A minibinder for a GmrSD N-terminal domain-containing protein

The target was the GmrSD restriction endonucleases N-terminal domain-containing protein from Vibrionaceae.

Target sequence: MAGHIPPRQQLGRHRAFDIEYLVHIKAKGEHKGCRWSGRSAMGLPLPEWQRPYEWDLTQQERFIESIYKDLYHGVYVVNSTDYVDSSGCPKKFSSALIDGQQRITTLERYLSGEFKVFGAYWLELSKAEHRRFLTTPFHCIEVDIWDEMELRDLSDRLAFGGTTHKDEYRATKGYNYSEQSQV

Starting minibinder: MEEFLEKLRRLFQERDKEAGEEHFKKVEPVVRRFDVGDVLLIAFKGFDYFIRREGDDEFSVIIPKDDDR

Computed backbone of the complex, before any changes:
């Protein structure tokens, strides 16, 4: 007799990337000219329903500190890359950043020299300190979802699964889910 | 190396002569210590710069266009 718990499903492919991978993604610019998104973080286009960037400086500093200290800094979730036939134009939601926007944007700001961590800007650090940061794992889960409502639902579940924010930040209506900090 | 550093200096000064010189002074020592394959992503005056050492005397600078500026 089948139980009440459905079988496990893998959310997506786990990719063992490091920070430097994202630097190269930004540099490639493969989603320039993306028509379905006007925003990005480390070169990954943001769906329109993603919240504005909201972390204060303390949250930004603490995230970068966690990378240097080799503490758990979570994973981020992106959609698979795909193109419209032979045109070379990215498909709607190709490479979209589904979860981790605050953290990925913070990474971009830090590498761009916008704030200090441990009393120093990125550019002031030694070669060894640069390599230590860039080679730190930042794992990625790659999904393959092309239905907009399914992506919005996934984004909400990932954002609210461990953290509650105000109603104005929800991709959907009136639901609050009380937890710790939101990523 | 020196030829690339002068190119980079000029790129920053095209955005703002005085601020570009100040910014270059911060970037120059980082680039000078590159091994082949080392990278640097930075922002200055609304532009992002991706800098990479491609070979012993070969460097590239790319301005990634994730927004049109």
């Amino acid at each position: 007799m089948a139980g009440h718990i459905p079988p496990r499903q893998q959310l997506g492919r786990h990719r063992a990337f490091d920070i430097e991978y994202l630097v190269h993604i930004k540099a490639k610019g493969e989603h320039k000219g993306c028509r379905w998104s006007g925003r990005s973080a480390m070169g990954l286009p943001l769906p329109e329903w993603q919240r504005p960037y909201e972390w204060d400086l303390t949250q930004q500093e603490r995230f970068i500190e966690s990378i240097y200290k080799d503490l758990y800094h979570g994973v981020y979730v992106v959609n698979s890359t795909d193109y419209v036939d032979s045109s070379g134009c990215p498909k709607k939601f190709s490479s979209a950043l589904i979860d981790g926007q605050q953290r990925i944007t913070t990474l971009e700001r830090y590498l761009s020299g916008e704030f200090k961590v441990f009393g120093a800007y990125w550019l002031e650090l030694s070669k060894a300190e640069h390599r230590r940061f860039l080679t730190t794992p930042f794992h990625c889960i790659e999904v393959d979802i092309w239905d907009e409502m399914e992506l919005r639902d996934l984004s909400d579940r990932l954002a609210f699964g461990g953290t509650t924010h105000k109603d104005e930040y929800r991709a959907t209506k009136g639901y609050n889910y009380s937890e710790q900090s939101q990523v | 190396m020196e030829e690339f550093l002068e190119k980079l200096r000029r790129l920053f000064q095209e955005r703002d002569k005085e601020a570009g010189e100040e910014h270059f002074k911060k970037v120059e020592p980082v680039v000078r210590r590159f091994d082949v394959g080392d990278v640097l992503l930075i922002a200055f005056k609304g532009f992002d710069y991706f800098i990479r050492r491609e070979g012993d005397d070969e460097f590239s600078v790319i301005i990634p266009k994730d927004d049109d500026r």

Every statement about binding rests on a computed assessment of the interface, and neither structures nor outcomes were measured.

The first candidate, D35Y/L41K, was predicted to weaken binding. In the starting binder, loop residue Asp35 formed a salt bridge with target Lys127, while Leu41 in the first strand lay against target Lys26 and Met42. The candidate could not be placed reliably, but losing an ion pair and bringing one lysine toward another were both plausible costs.

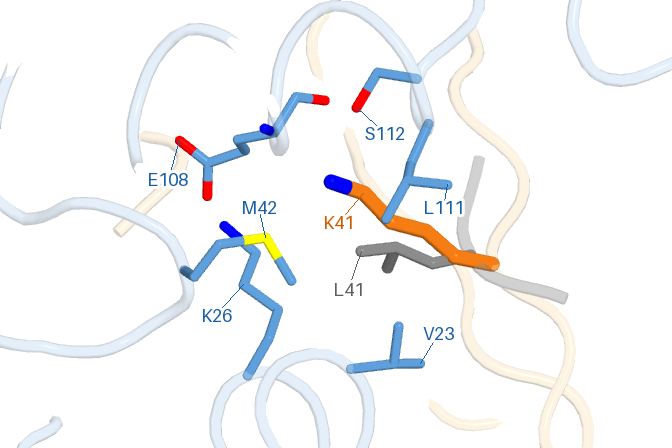
L41K overlaid on the earlier pose, with the old side chain gray, the new one orange and target residues, including Lys26 and Met42, blue. In every panel, a dashed line is a polar contact in that particular model; the discussion ignores those that don't recur across predictions.

The calculation also disfavored K26F/D38W. The binder's own Lys26, in its second helix, only grazed target Leu123, whereas Asp38 in the first strand paired with target Lys127. No dependable arrangement emerged, and the loss of that attraction could not be separated from the added aromatic bulk.

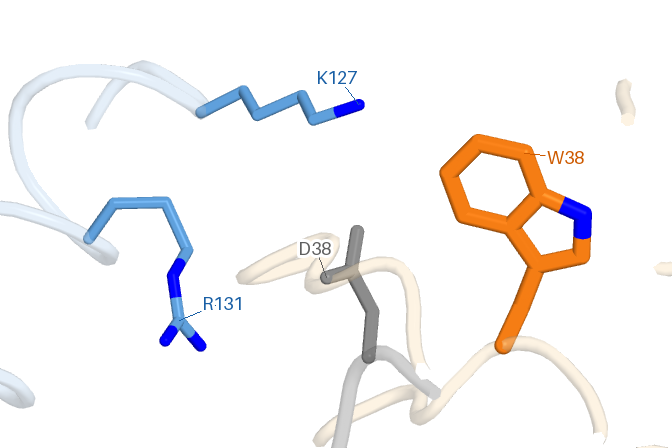
D38W overlaid on the earlier pose, beside target Lys127 and Arg131.

F34M/D66G was predicted to destabilize the complex. These binder loop residues had only brushed the target, Phe34 at Lys127 and Asp66 at Ser40. Such marginal contacts did not explain the result, and the candidate's placement was uncertain.

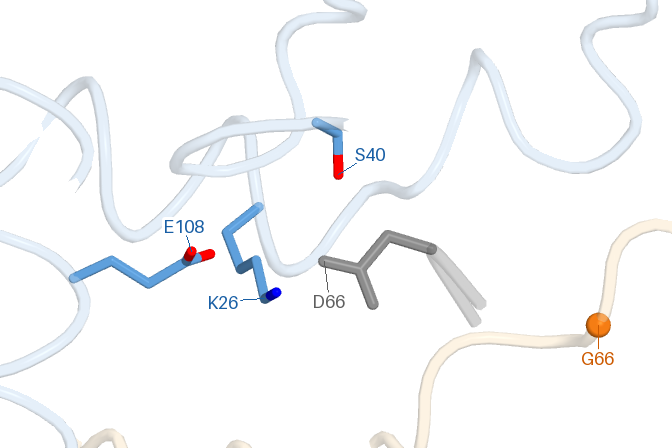
D66G overlaid on the earlier pose, near target Lys26, Ser40 and Glu108.

R33W alone was predicted to weaken binding. Arg33, in the binder's second helix, had hydrogen-bonded to target His130 and the backbone of Leu125 while resting against Ser126 and Lys127. Tryptophan has fewer hydrogen-bond donors and may have been unable to maintain this network, though no reliable model was available to show it.

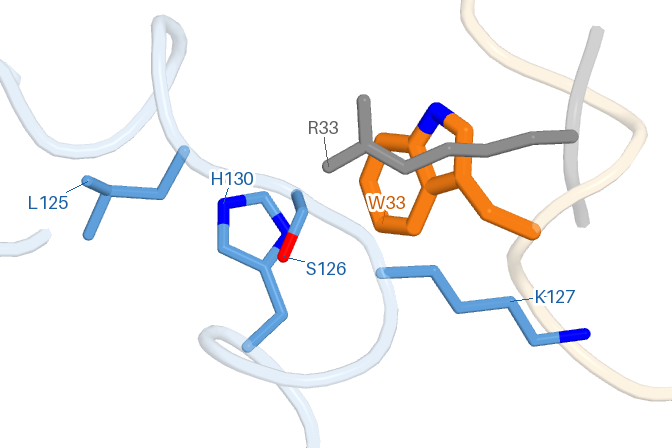
R33W overlaid on the earlier pose, with target Leu125, Ser126, Lys127 and His130.

R33W/I42T was predicted to strengthen binding greatly and replaced the start as the working design. Trp33 gave up the arginine's hydrogen bonds but lay across target Ser126, Lys127 and His130, with a backbone hydrogen bond to Lys127. In the first strand, Ile42 had packed against target Leu123, whereas Thr42 only skimmed Leu111 and Leu123. Binder Asp38 lost its bridge to Lys127, and Leu41 its contact with target Met42. Since only I42T distinguished this candidate from the previous one, threonine was beneficial alongside Trp33. Perhaps the smaller side chain let the ring settle, but I42T was never tested alone.

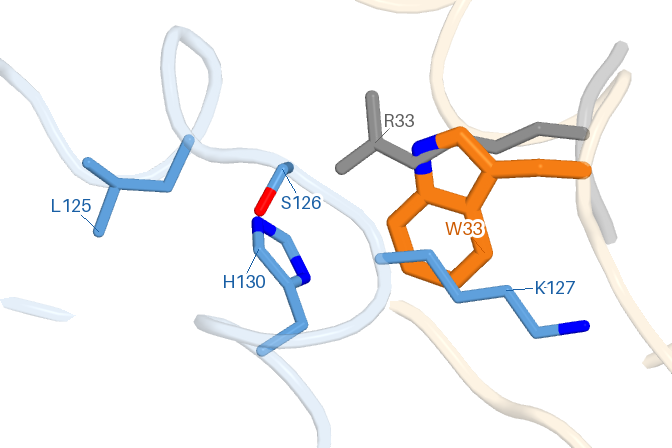
R33W among target Leu125, Ser126, Lys127 and His130.

D48S was favored by the calculation and was carried forward. Asp48, in the binder's second strand, had formed a salt bridge with target Lys26, which serine scarcely reached. Binder Leu41 regained target Met42, while binder Val30 left target Leu123 and His130. In the starting model Asp48 had also sat near target Glu108, so a neutral side chain may have relieved a repulsion that outweighed the salt bridge.

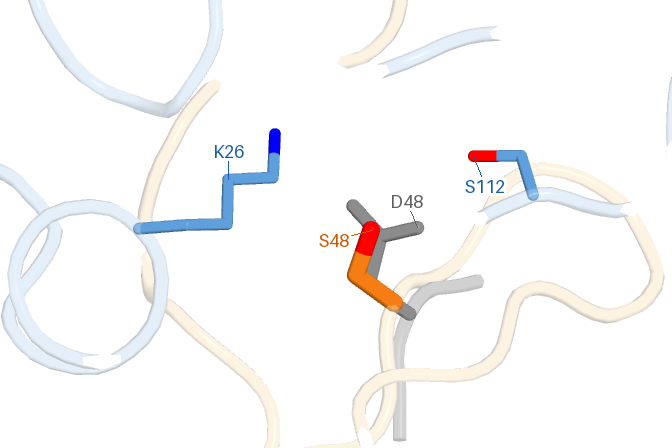
D48S beside target Lys26 and Ser112.

A43L/D67T was predicted to destabilize the complex severely. Ala43 in the binder's first strand had fitted against target Ser112, and Asp67 in the terminal loop had paired with target Arg35. With no trustworthy structure, crowding by leucine and loss of the ion pair both remained possible causes.

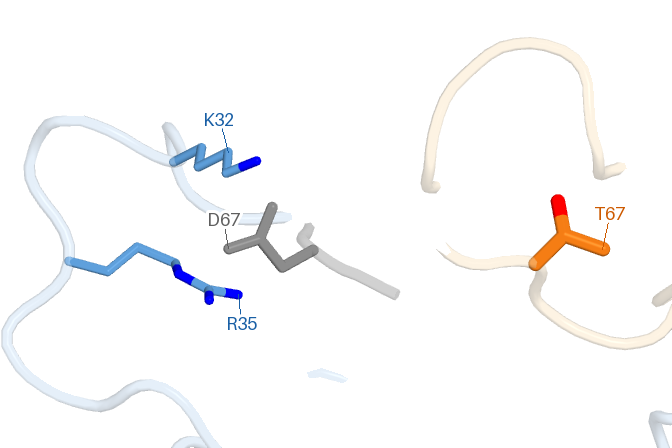
D67T overlaid on the earlier pose, near target Lys32 and Arg35.

The calculation strongly disfavored W33R/D35R. The substitutions removed the ring that covered target Ser126, Lys127 and His130, together with the carboxylate that paired with Lys127. The new contacts could not be defined, but two added positive charges beside that lysine were likely to be repelled.

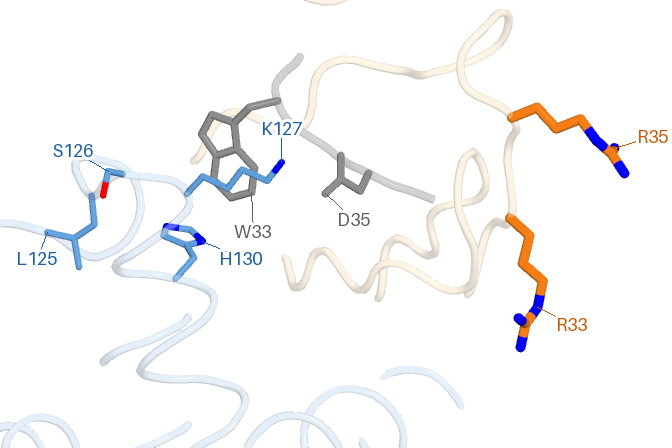
W33R/D35R overlaid on the earlier pose, with target Ser126, Lys127 and His130.

For D38Q/L40V, the prediction was much weaker binding. In the working design, Asp38 now bridged to target Arg131, and Leu40 on the same strand rested on target Leu123. Glutamine lacks the charge and valine has less reach, so either modest change may have undone a contact, although the resulting model was too uncertain to tell.

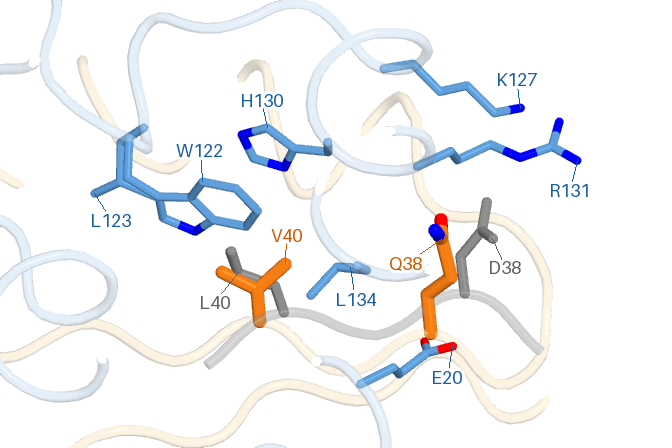
D38Q/L40V with target Trp122, Leu123, Lys127 and Arg131.

D35F/D66K was heavily disfavored as well. Phenylalanine could not keep the salt bridge from binder Asp35 to target Lys127, and Asp66, which had lightly touched target Glu30 and Arg35, had its charge reversed. No convincing placement was found. This candidate, like the earlier ones lacking Asp35, suggested a need for that acid, although each carried a second substitution.

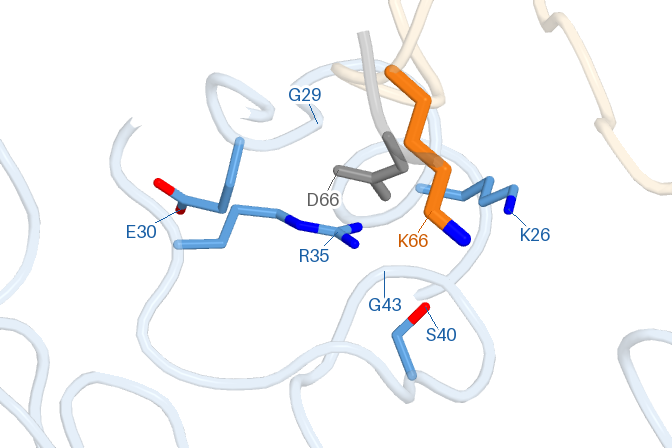
D66K overlaid on the earlier pose, near target Lys26, Glu30, Arg35 and Ser40.

V27A/G37Q was predicted to weaken binding sharply. Val27 in the binder's second helix had leaned on target Leu123, and Gly37 in the first strand had just reached target Glu20. Alanine may have thinned the hydrophobic contact, or glutamine strained a backbone suited to glycine. The unreliable model supported neither explanation over the other.

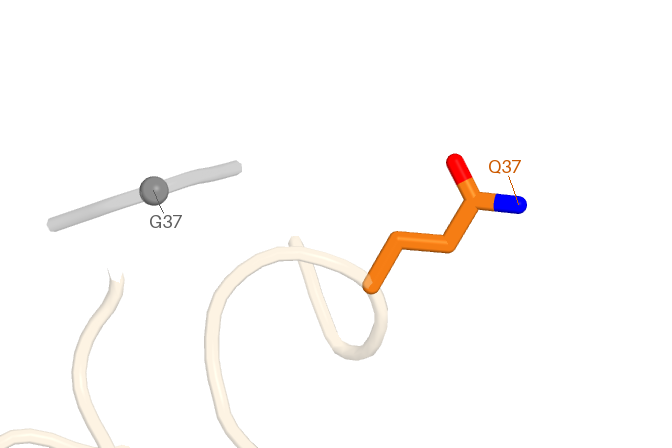
G37Q overlaid on the earlier pose, with no target residue near enough to be drawn.

A large destabilization was predicted for V39H/T42D. Both substitutions fell in the binder's first strand, where Val39 met target Glu20 and Thr42 lay at the edge of target Leu111 and Leu123. The geometry was unresolved, but a charge near two leucines could have been costly where neutral threonine was accepted, as could the bulkier histidine.

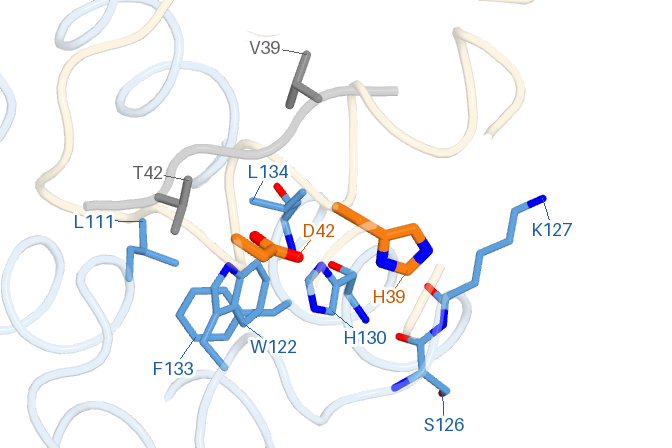
V39H/T42D overlaid on the earlier pose, with target Leu111, Trp122, His130 and Leu134.

The single substitution L40K was predicted to weaken binding greatly. Binder Leu40 had made a hydrophobic contact with target Leu123, and the lysine candidate had no well-defined position on the target. Here the effect belonged to one site, and it probably reflected the cost of burying a charge against a nonpolar surface.

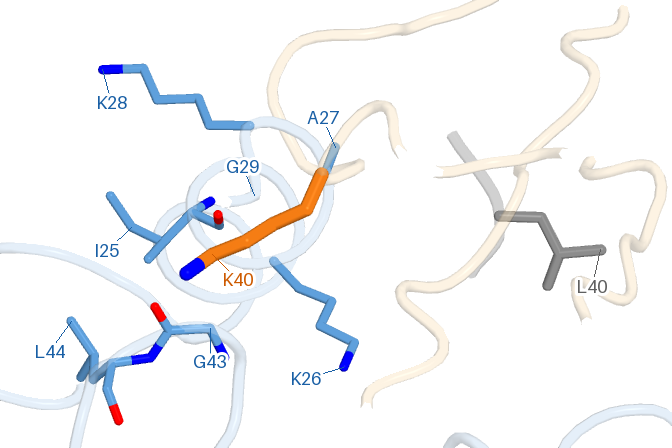
L40K overlaid on the earlier pose, with target Ile25, Lys26, Ala27 and Leu44.

W33Y/A43M was strongly disfavored by the calculation. Tyr33 retained contact with target Lys127 but lost Ser126, His130 and the backbone hydrogen bond, while binder Val30 regained His130. Met43 touched target Ser112, as alanine had. The smaller ring's reduced coverage was a likely cause, though the extra bulk at position 43 may have contributed.

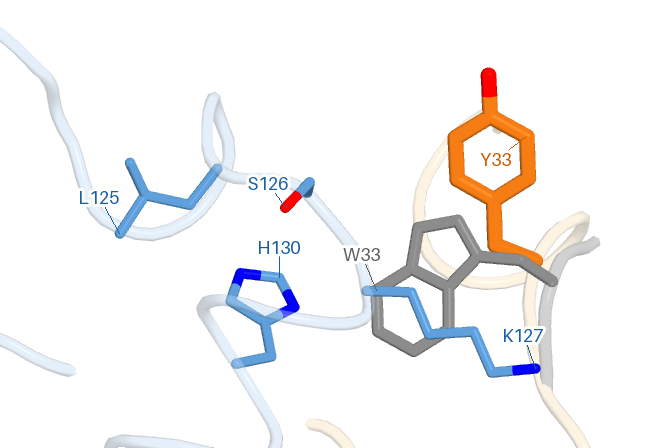
W33Y among target Leu125, Ser126, Lys127 and His130.

D67L/D68P was predicted to stabilize the complex, and both substitutions entered the working design. Binder Asp67 had engaged target Arg35 through packing and a salt bridge. Leu67 instead lay along Arg35, Ser37, Gly38, Arg39 and Ser40, with a backbone hydrogen bond to Ser40. Asp68 had made no lasting contact, whereas the backbone of Pro68 bonded to that of Ser40. Binder Asp66 also gained a salt bridge to target Lys26, and Arg69 settled against target Thr105 and Glu108. Leucine's packing and proline's rigidity may together have seated the whole tail.

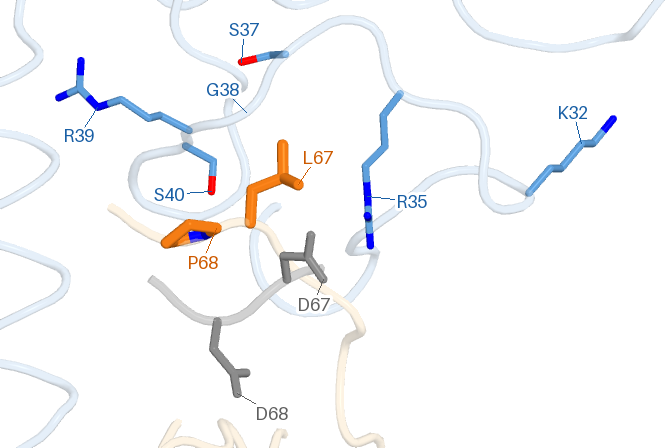
D67L/D68P beside target Arg35, Ser37, Gly38, Arg39 and Ser40.

K65R/L67E was predicted to weaken binding. Binder Lys65 had shared a backbone hydrogen bond with target Glu30, whereas Arg65 rested on target Lys32. Glu67 restored a salt bridge to target Arg35 but surrendered leucine's broad contact. Binder Pro68 lost its bond to Ser40, and Arg69 its packing against Thr105 and Glu108. The ion pair apparently did not compensate for a less closely fitted tail.

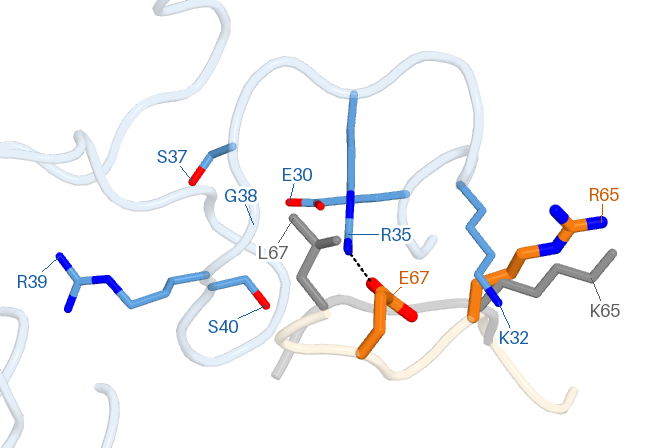
K65R/L67E with target Glu30, Lys32, Arg35 and Ser40.

The best design of the series carried R33W/I42T/D48S/D67L/D68P and was predicted to bind far more strongly than the start, with a confidently modelled interface.

Final minibinder: MEEFLEKLRRLFQERDKEAGEEHFKKVEPVVRWFDVGDVLLTAFKGFSYFIRREGDDEFSVIIPKDLPR

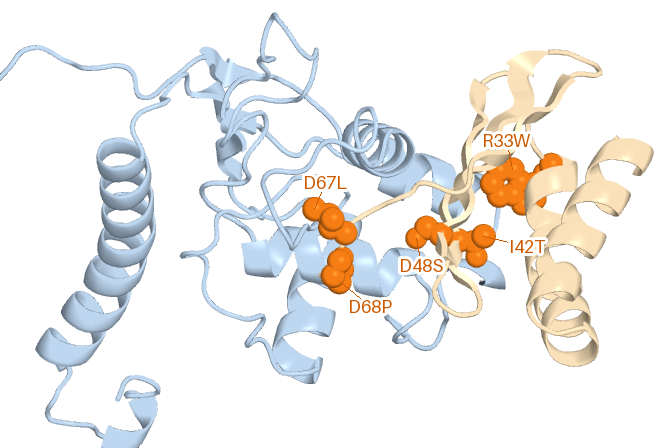
The final complex, with the target pale blue, the binder pale orange and side chains that differ from the start as orange spheres.

The predictions favored a binder with tryptophan at position 33 across target Ser126, Lys127 and His130, provided that threonine accompanied it at 42. The preferred design kept acids at 35 and 38 for target Lys127 and Arg131, and hydrophobic Val27 and Leu40 for target Leu123. Its Val39, Leu41, Phe50 and Pro64 covered the target helix running through Glu20 to Ala27, while positions 43 and 48 were small and neutral. In the tail, the calculation preferred Leu67 with Pro68 along the target loop from Arg35 to Ser40, leaving Asp66 paired with target Lys26 and Arg69 with target Glu108 and Glu114.

The clearest substitution to avoid was lysine at binder position 40. Paired substitutions also argued, less directly, against removing the acids at 35 and 38, charging 41 or 42, enlarging 43, and exchanging the tail's close packing for a salt bridge at 67.